Biochemist: The target is a DUF5655 domain-containing protein from unclassified Chloroflexota: MSVGLFNDKTNPPSEAQVLEAVGPKVHLWKQLLQVLRSQYRVIEDFKYLYGKRYGWALRFRVKSQLLVSLFPTQGGFVAQVNLGPEDIEQALALNPSDNIQKAIERANPYPEGRWLFISIETEEDLRDVQRLVEMRARSKRLV

The starting nanobody, numbered sequentially along its chain, is: EVQLVESGGGVVQPGGSLRLSCVASRISFDDYAMAWYRQTPGNQRDWLATIAGYGETEYADSVKGRFTVSRDNAKNTVYLQMNSLRPEDTALYYCRDDVDEYWGQGTLVTVSS

In silico complex, binder last:
């Protein structure tokens, strides 16, 4: 089972296929894209990330550093936000939704932090992910 | 632009061990998956192992149990520990940034008596 729906390196999805896959969550997808594009000086590309267990994702970078990656799934999407250990502590202190808290608990804790994979299911999830992206942006001095 | 520099290749007898290193010139190295490949003359590069930024690993069946990939994110370095080497492991070994698809120049491993 892969994080994203499109896990074949040789078959990148079209934009239409991505939107169809996101499906009922397309409003949240577009809302997040608009926020990312308006608040940060992003460069976007669609890349096959990390192998077949992850797949194709829309990647947002600022100053050549990863800000967030969005993996289309069947009927939604997953946001990848990488956070250092101090940011993880701060994220938990904000009393995030159960979905965010479970994503943090699932992630392997390394000295350098965690790769968080968050299925965005609700407007509250979207707001929480936006806060995590901002934490990363500040910690990496991208703003 | 990313530069990847492999080292640690050499000549070793069958059953021996070698440790390869790959140093990357990259900001936020811990956000990238890195991979090892090898190539014999006249053949395509064969994938051997991948390591995600925080240490999740995957191996080709041909090397599972004998090779171990690891990384030191503070040093921007990925390693390949090769044990129980066989003559068929003789190849040019490459590290690769599997996200942005950059390759190193390779380091030669020769396994012969």
């Amino acid at each position: 089972m892969s994080v994203g729906l499109f896990n074949d390196k040789t078959n990148p999805p079209s934009e239409a296929q991505v939107l169809e896959a996101v499906g009922p969550k397309v409003h949240l997808w577009k809302q997040l894209l608009q926020v990312l594009r308006s608040q940060y000086r992003v460069i976007e590309d669609f890349k096959y990330l990390y192998g077949k267990r992850y797949g194709w994702a829309l990647r947002f970078r600022v100053k050549s550093q990863l800000l967030v990656s969005l993996f289309p799934t069947q009927g939604g999407f997953v946001a990848q936000v990488n956070l250092g250990p101090e940011d993880i502590e701060q994220a938990l202190a904000l009393n995030p939704s159960d979905n965010i808290q479970k994503a943090i608990e699932r992630a392997n804790p390394y000295p350098e932090g965690r790769w968080l994979f968050i299925s965005i299911e609700t407007e509250e999830d979207l707001r929480d992910v936006q806060r995590l992206v901002e934490m990363r942006a500040r910690s990496k001095r991208l703003v | 632009e990313v530069q990847l520099v492999e080292s640690g290749g050499g000549v070793v007898q069958p059953g021996g061990s070698l440790r390869l290193s790959c140093v990357a010139s990259r900001i936020s190295f811990d956000d990238y998956a890195m991979a090892w490949y090898r190539q014999t003359p006249g053949n395509q590069r064969d994938w051997l192992a991948t390591i995600a930024g925080y240490g999740e690993t995957e191996y080709a069946d041909s090397v599972k149990g004998r090779f171990t990939v690891s990384r030191d994110n503070a040093k921007n370095t990925v390693y390949l520990q090769m044990n129980s080497l066989r003559p068929e492991d003789t190849a040019l070994y490459y590290c690769r940034d599997d996200v942005d698809e950059y390759w190193g120049q390779g380091t030669l491993v020769t396994v012969s008596s």

Structural biologist: All structures and binding outcomes here are computed, not measured.

Biochemist: Round one makes D30->E in the binder's CDR1 and Y54->R in CDR2. D30's backbone hydrogen-bonds to target W115, while Y54 lies against the target's Y110 and E112 through W115. Harmful or helpful?

Structural biologist: Very harmful, the predictions say. No reliable pose emerges. Arginine may be a poor substitute for a ring on that partly aromatic surface, but either mutation could be responsible.

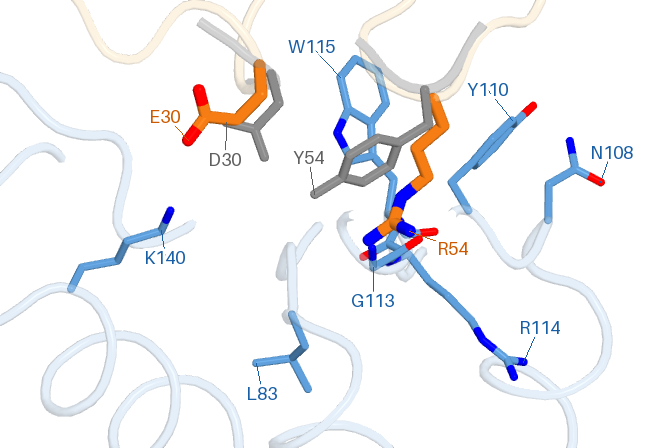
Y54->R and D30->E laid onto the earlier pose, with old side chains gray, new ones orange and target residues, including Y110 and W115, blue. Each close-up shows one of several predicted models, with close polar atoms joined by dashes; the description keeps to bonds found in a majority of the models.

Biochemist: Next come D31->M and Y54->I. Binder D31 salt-bridges target R136, hydrogen-bonds to N82 and Y50, and touches L66. How would engagement change?

Structural biologist: Predicted engagement weakens greatly, and the placement is uncertain. Losing both a charge pair and an aromatic ring is a plausible cause.

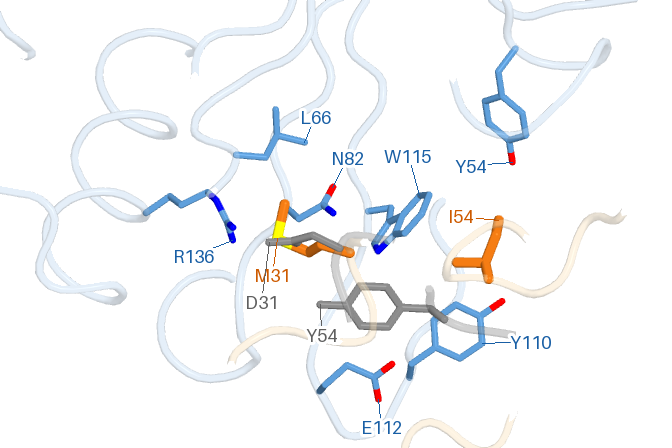
D31->M and Y54->I near target N82, Y110, W115 and R136.

Biochemist: Is binding gained or reduced with S28->I and D31->F? Binder S28 hydrogen-bonds to target Q65, and D31 holds R136.

Structural biologist: Reduced, in the prediction, with no trustworthy pose. Neither greasy side chain can hydrogen-bond, which probably matters beside these polar partners.

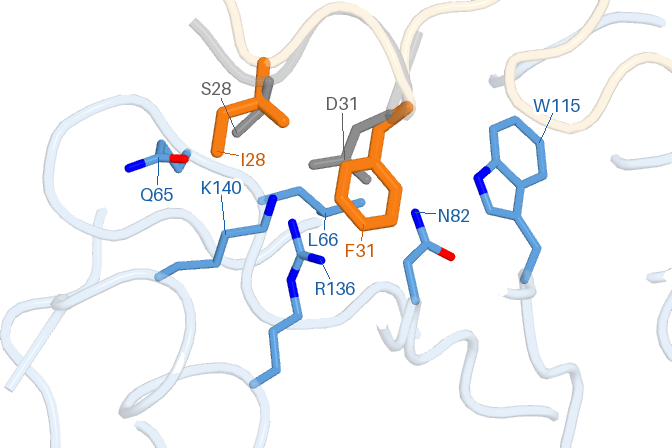
D31->F and S28->I laid onto the earlier pose, near target Q65, N82 and R136.

Biochemist: Now Y54->F with E56->K. Binder E56, also in CDR2, salt-bridges target R53 and hydrogen-bonds to the target's own Y54. Tighter or looser than the incumbent?

Structural biologist: Much looser, as modelled, and the pose is unresolved. The ring survives, so I suspect repulsion between the lysine and target R53, though the mutations aren't separated.

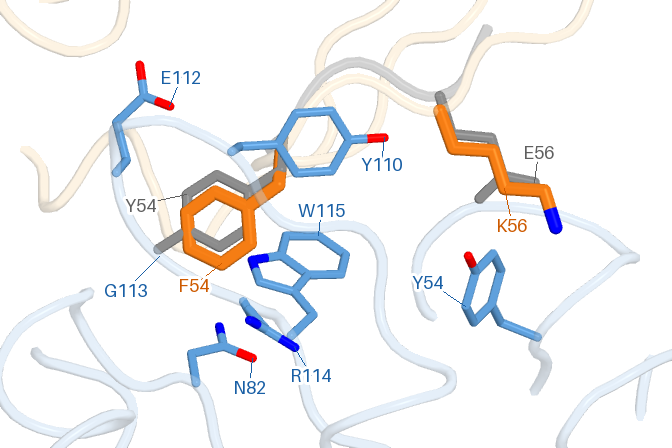
Y54->F and E56->K near target Y54, Y110 and W115.

Biochemist: Do G53->S and Y54->L harm or help? Binder G53 only grazes target W115, beside the broad contact made by binder Y54.

Structural biologist: They apparently do great harm, leaving no dependable predicted pose. Leucine lacks the flat ring, and serine may restrict a loop that needs glycine's flexibility.

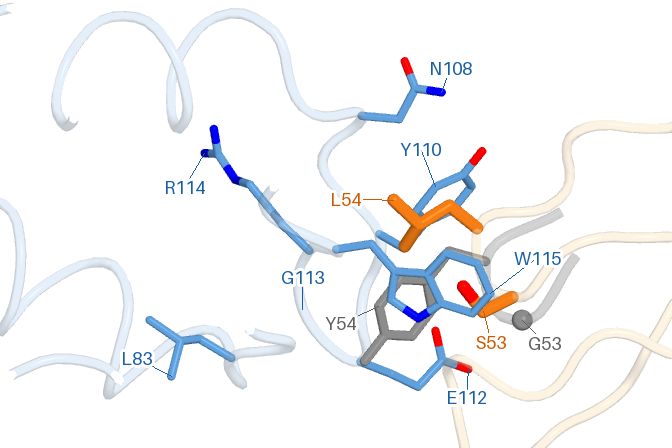
Y54->L and G53->S laid onto the earlier pose, near target Y110, E112 and W115.

Biochemist: Binder A52, in CDR2, rests against target W115. How would A52->I affect engagement?

Structural biologist: Predicted engagement strengthens greatly, making this the incumbent. Isoleucine reaches target Y50 as well as W115, probably filling hydrophobic space that alanine leaves empty. Binder E58 also gains a salt bridge to target R53, although the contacts with target Q65 disappear.

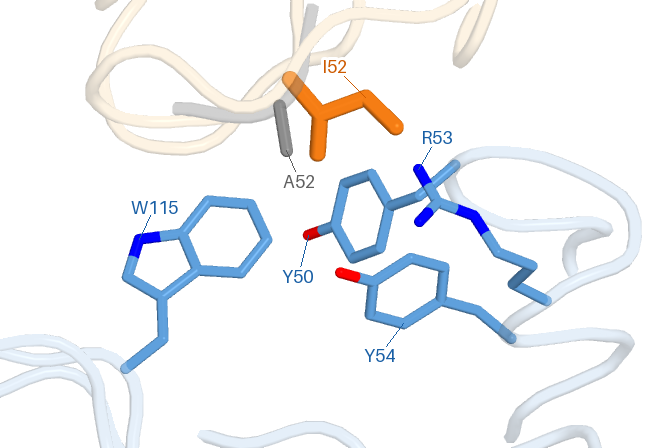
A52->I near target Y50 and W115.

Biochemist: On that background, is binding gained or reduced with Y54->F and E56->I? Binder Y54 still covers target Y110 and W115, and E56 still pairs with R53.

Structural biologist: Neither; predicted binding is about unchanged, so the incumbent stays. Phenylalanine preserves the packing, while isoleucine just brushes the target. The hydroxyl and the acid both seem dispensable here. That fits lysine being the trouble in round four, though the background differs.

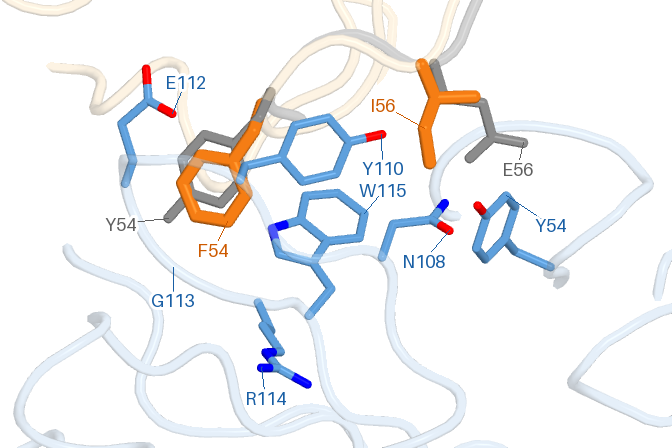
Y54->F and E56->I near target Y54, Y110 and W115.

Biochemist: Next are G53->F and, in CDR3, D98->E. The old residues only skim target W115 and Y48, respectively. Tighter or looser?

Structural biologist: Looser, by prediction. Binder F53 meets target Y110, E112 and W115, while E98 finds no lasting partner. Binder D31 loses its bonds to target Y50, N82 and R136, with D30 taking over the last two. The added bulk may displace CDR1.

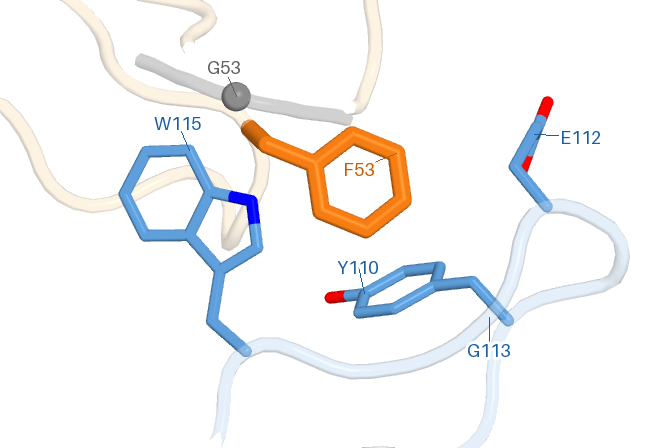
G53->F near target Y110, E112 and W115.

Biochemist: Binder I52 touches target Y50 and W115. Is I52->Y harmful or helpful?

Structural biologist: Very harmful, apparently. The predicted pose shifts: tyrosine contacts target Y50 and G51 but leaves W115, and binder D30 loses its backbone bond to W115. The ring is probably too large for this space.

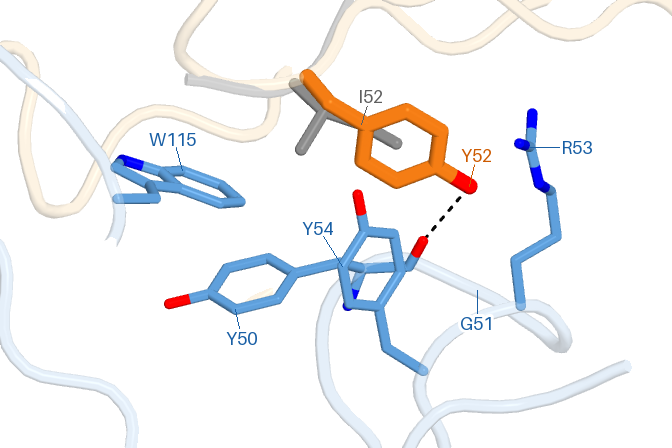
I52->Y near target Y50, G51 and W115.

Biochemist: How would D31->P alone change engagement? That aspartate still contacts target Y50, L66, N82 and R136.

Structural biologist: It weakens predicted engagement. The binder shifts, and proline rests on target W115 instead. Binder D30 picks up R136, but other salt bridges break. As with methionine and phenylalanine, the missing carboxylate is a likely cost, and proline also constrains the backbone.

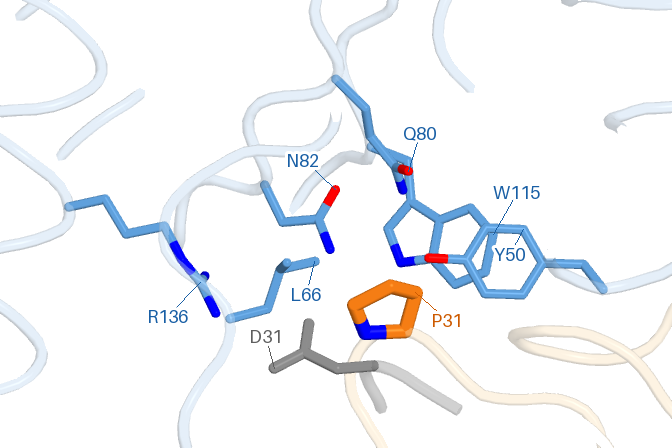
D31->P near target N82, W115 and R136.

Biochemist: Is binding gained or reduced with D30->G and D98->Y? Binder D30 bonds to target W115 through its backbone, and D98 hardly reaches Y48.

Structural biologist: Reduced, the model predicts. Glycine keeps the backbone bond and tyrosine meets target Y50, but binder D31 loses Y50 and L66, and V99 loses a backbone bond to target K47. The tyrosine may compete for Y50, or glycine may loosen the loop.

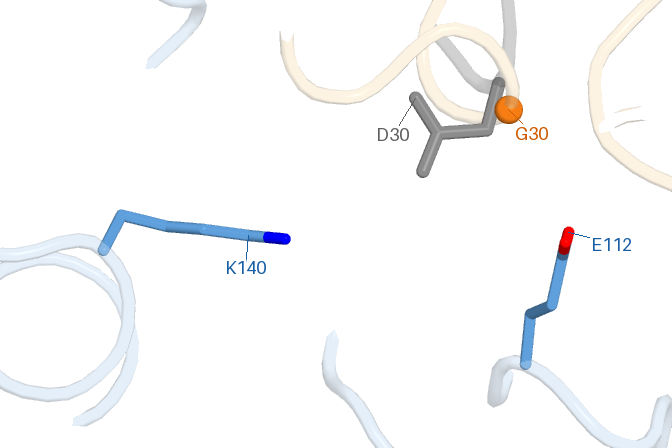
D30->G near target E112 and K140.

Biochemist: Now D30->H with I52->V, replacing the residue whose backbone binds target W115 and the one touching Y50 and W115. Tighter or looser than the incumbent?

Structural biologist: Tighter, as predicted, and both mutations carry forward. Valine keeps both aromatic partners. Histidine lies against target Y110 and E112, its backbone now bonding to Y110. The pose shifts, bringing binder S28 and D31 to target K140. A ring may suit position 30, but the credit can't be divided.

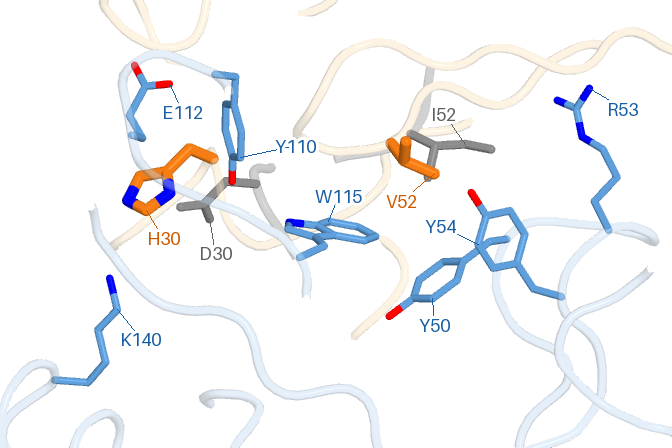
D30->H and I52->V near target Y50, Y110, E112 and W115.

Biochemist: Are H30->F and G53->F harmful or helpful? Binder H30 sits on target Y110 and E112, while G53 lightly touches Y110 and W115.

Structural biologist: Harmful, the prediction suggests. Binder F30 spreads over target N82 and E112 through W115, and F53 takes Y110 and E112. Hydrogen bonds from binder S28 to target K140 and from binder T57 to target R53 vanish. Two new rings may crowd one patch.

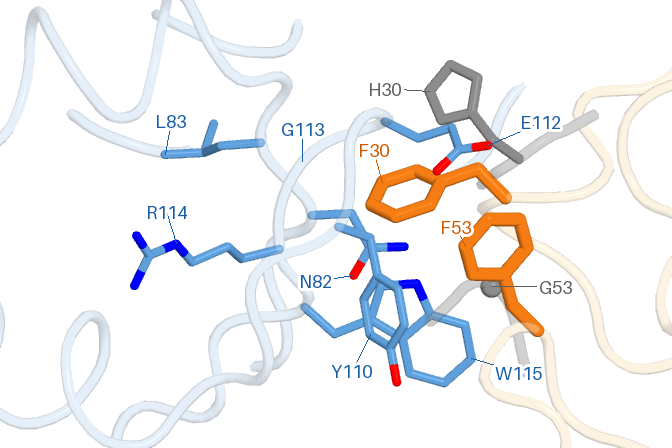
H30->F and G53->F near target Y110, E112 and W115.

Biochemist: Binder Y54 now contacts target N108, Y110 and W115, and hydrogen-bonds to target Y54. How would Y54->E change engagement?

Structural biologist: Modelled engagement weakens greatly. Glutamate still touches target Y110 and W115, but binder H30, Y32 and T57 each lose a hydrogen bond. Placing a charge against aromatic faces is probably costly, and phenylalanine remains the only replacement seen in a variant that holds its ground.

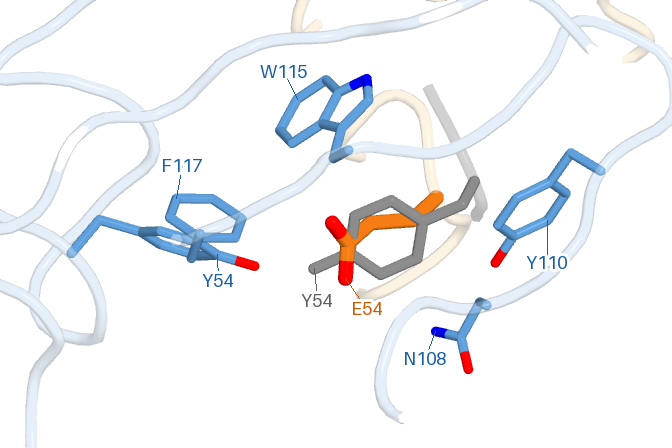
Y54->E near target Y54, Y110 and W115.

Biochemist: Is binding gained or reduced with H30->F and D100->E? Binder H30 lies on target Y110 and E112, and D100, in CDR3, now has no regular partner.

Structural biologist: Gained, by prediction, so this becomes the incumbent. Binder F30 covers target Y110 and E112 through W115, restoring the backbone bond to W115. The longer E100 reaches target K47 for a salt bridge. Either could contribute, and the result points to G53->F as the likelier problem in round thirteen.

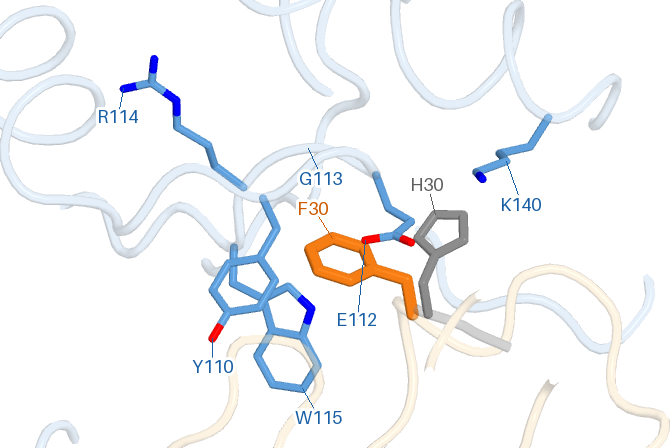
H30->F near target Y110, E112, G113, R114 and W115.

Biochemist: Which design is best overall?

Structural biologist: That last one, carrying D30->F, A52->V and D100->E. It has a confidently modelled interface and is predicted to bind far better than the start.

Its sequence is: EVQLVESGGGVVQPGGSLRLSCVASRISFFDYAMAWYRQTPGNQRDWLATIVGYGETEYADSVKGRFTVSRDNAKNTVYLQMNSLRPEDTALYYCRDDVEEYWGQGTLVTVSS

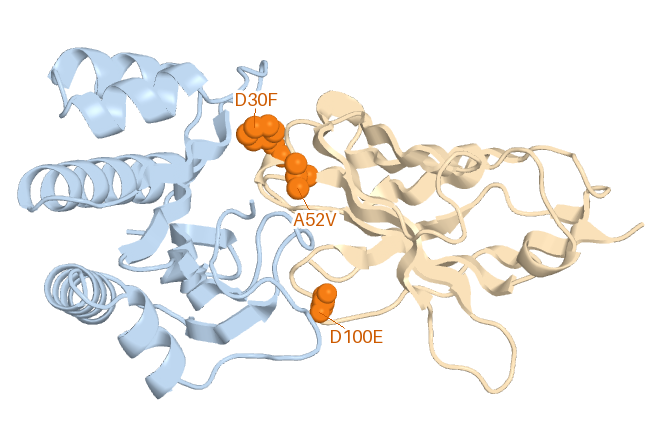
The final complex, with the target pale blue, the binder pale orange and side chains that differ from the start as orange spheres.

Biochemist: What does this target want from a binder?

Structural biologist: The predictions favor hydrophobic cover for its aromatic residues, surrounded by acids that meet its basic ones. Binder position 52 suits isoleucine or valine against target Y50 and W115, and A52->I is the only improvement traced to a single mutation. Position 54 favors an aromatic ring against target Y110 and W115. Position 30 appears to welcome one too, though that evidence comes from paired mutations.

Around that core, the predictions favor keeping binder D31 for target N82, R136 and K140, and the CDR3 acids D98, E100 and E101 for target R59, K47 and R61. They argue against tyrosine at binder position 52, nonpolar residues at 31 and nonaromatic ones at 54, and less certainly against replacing G53 or putting a positive charge at 56.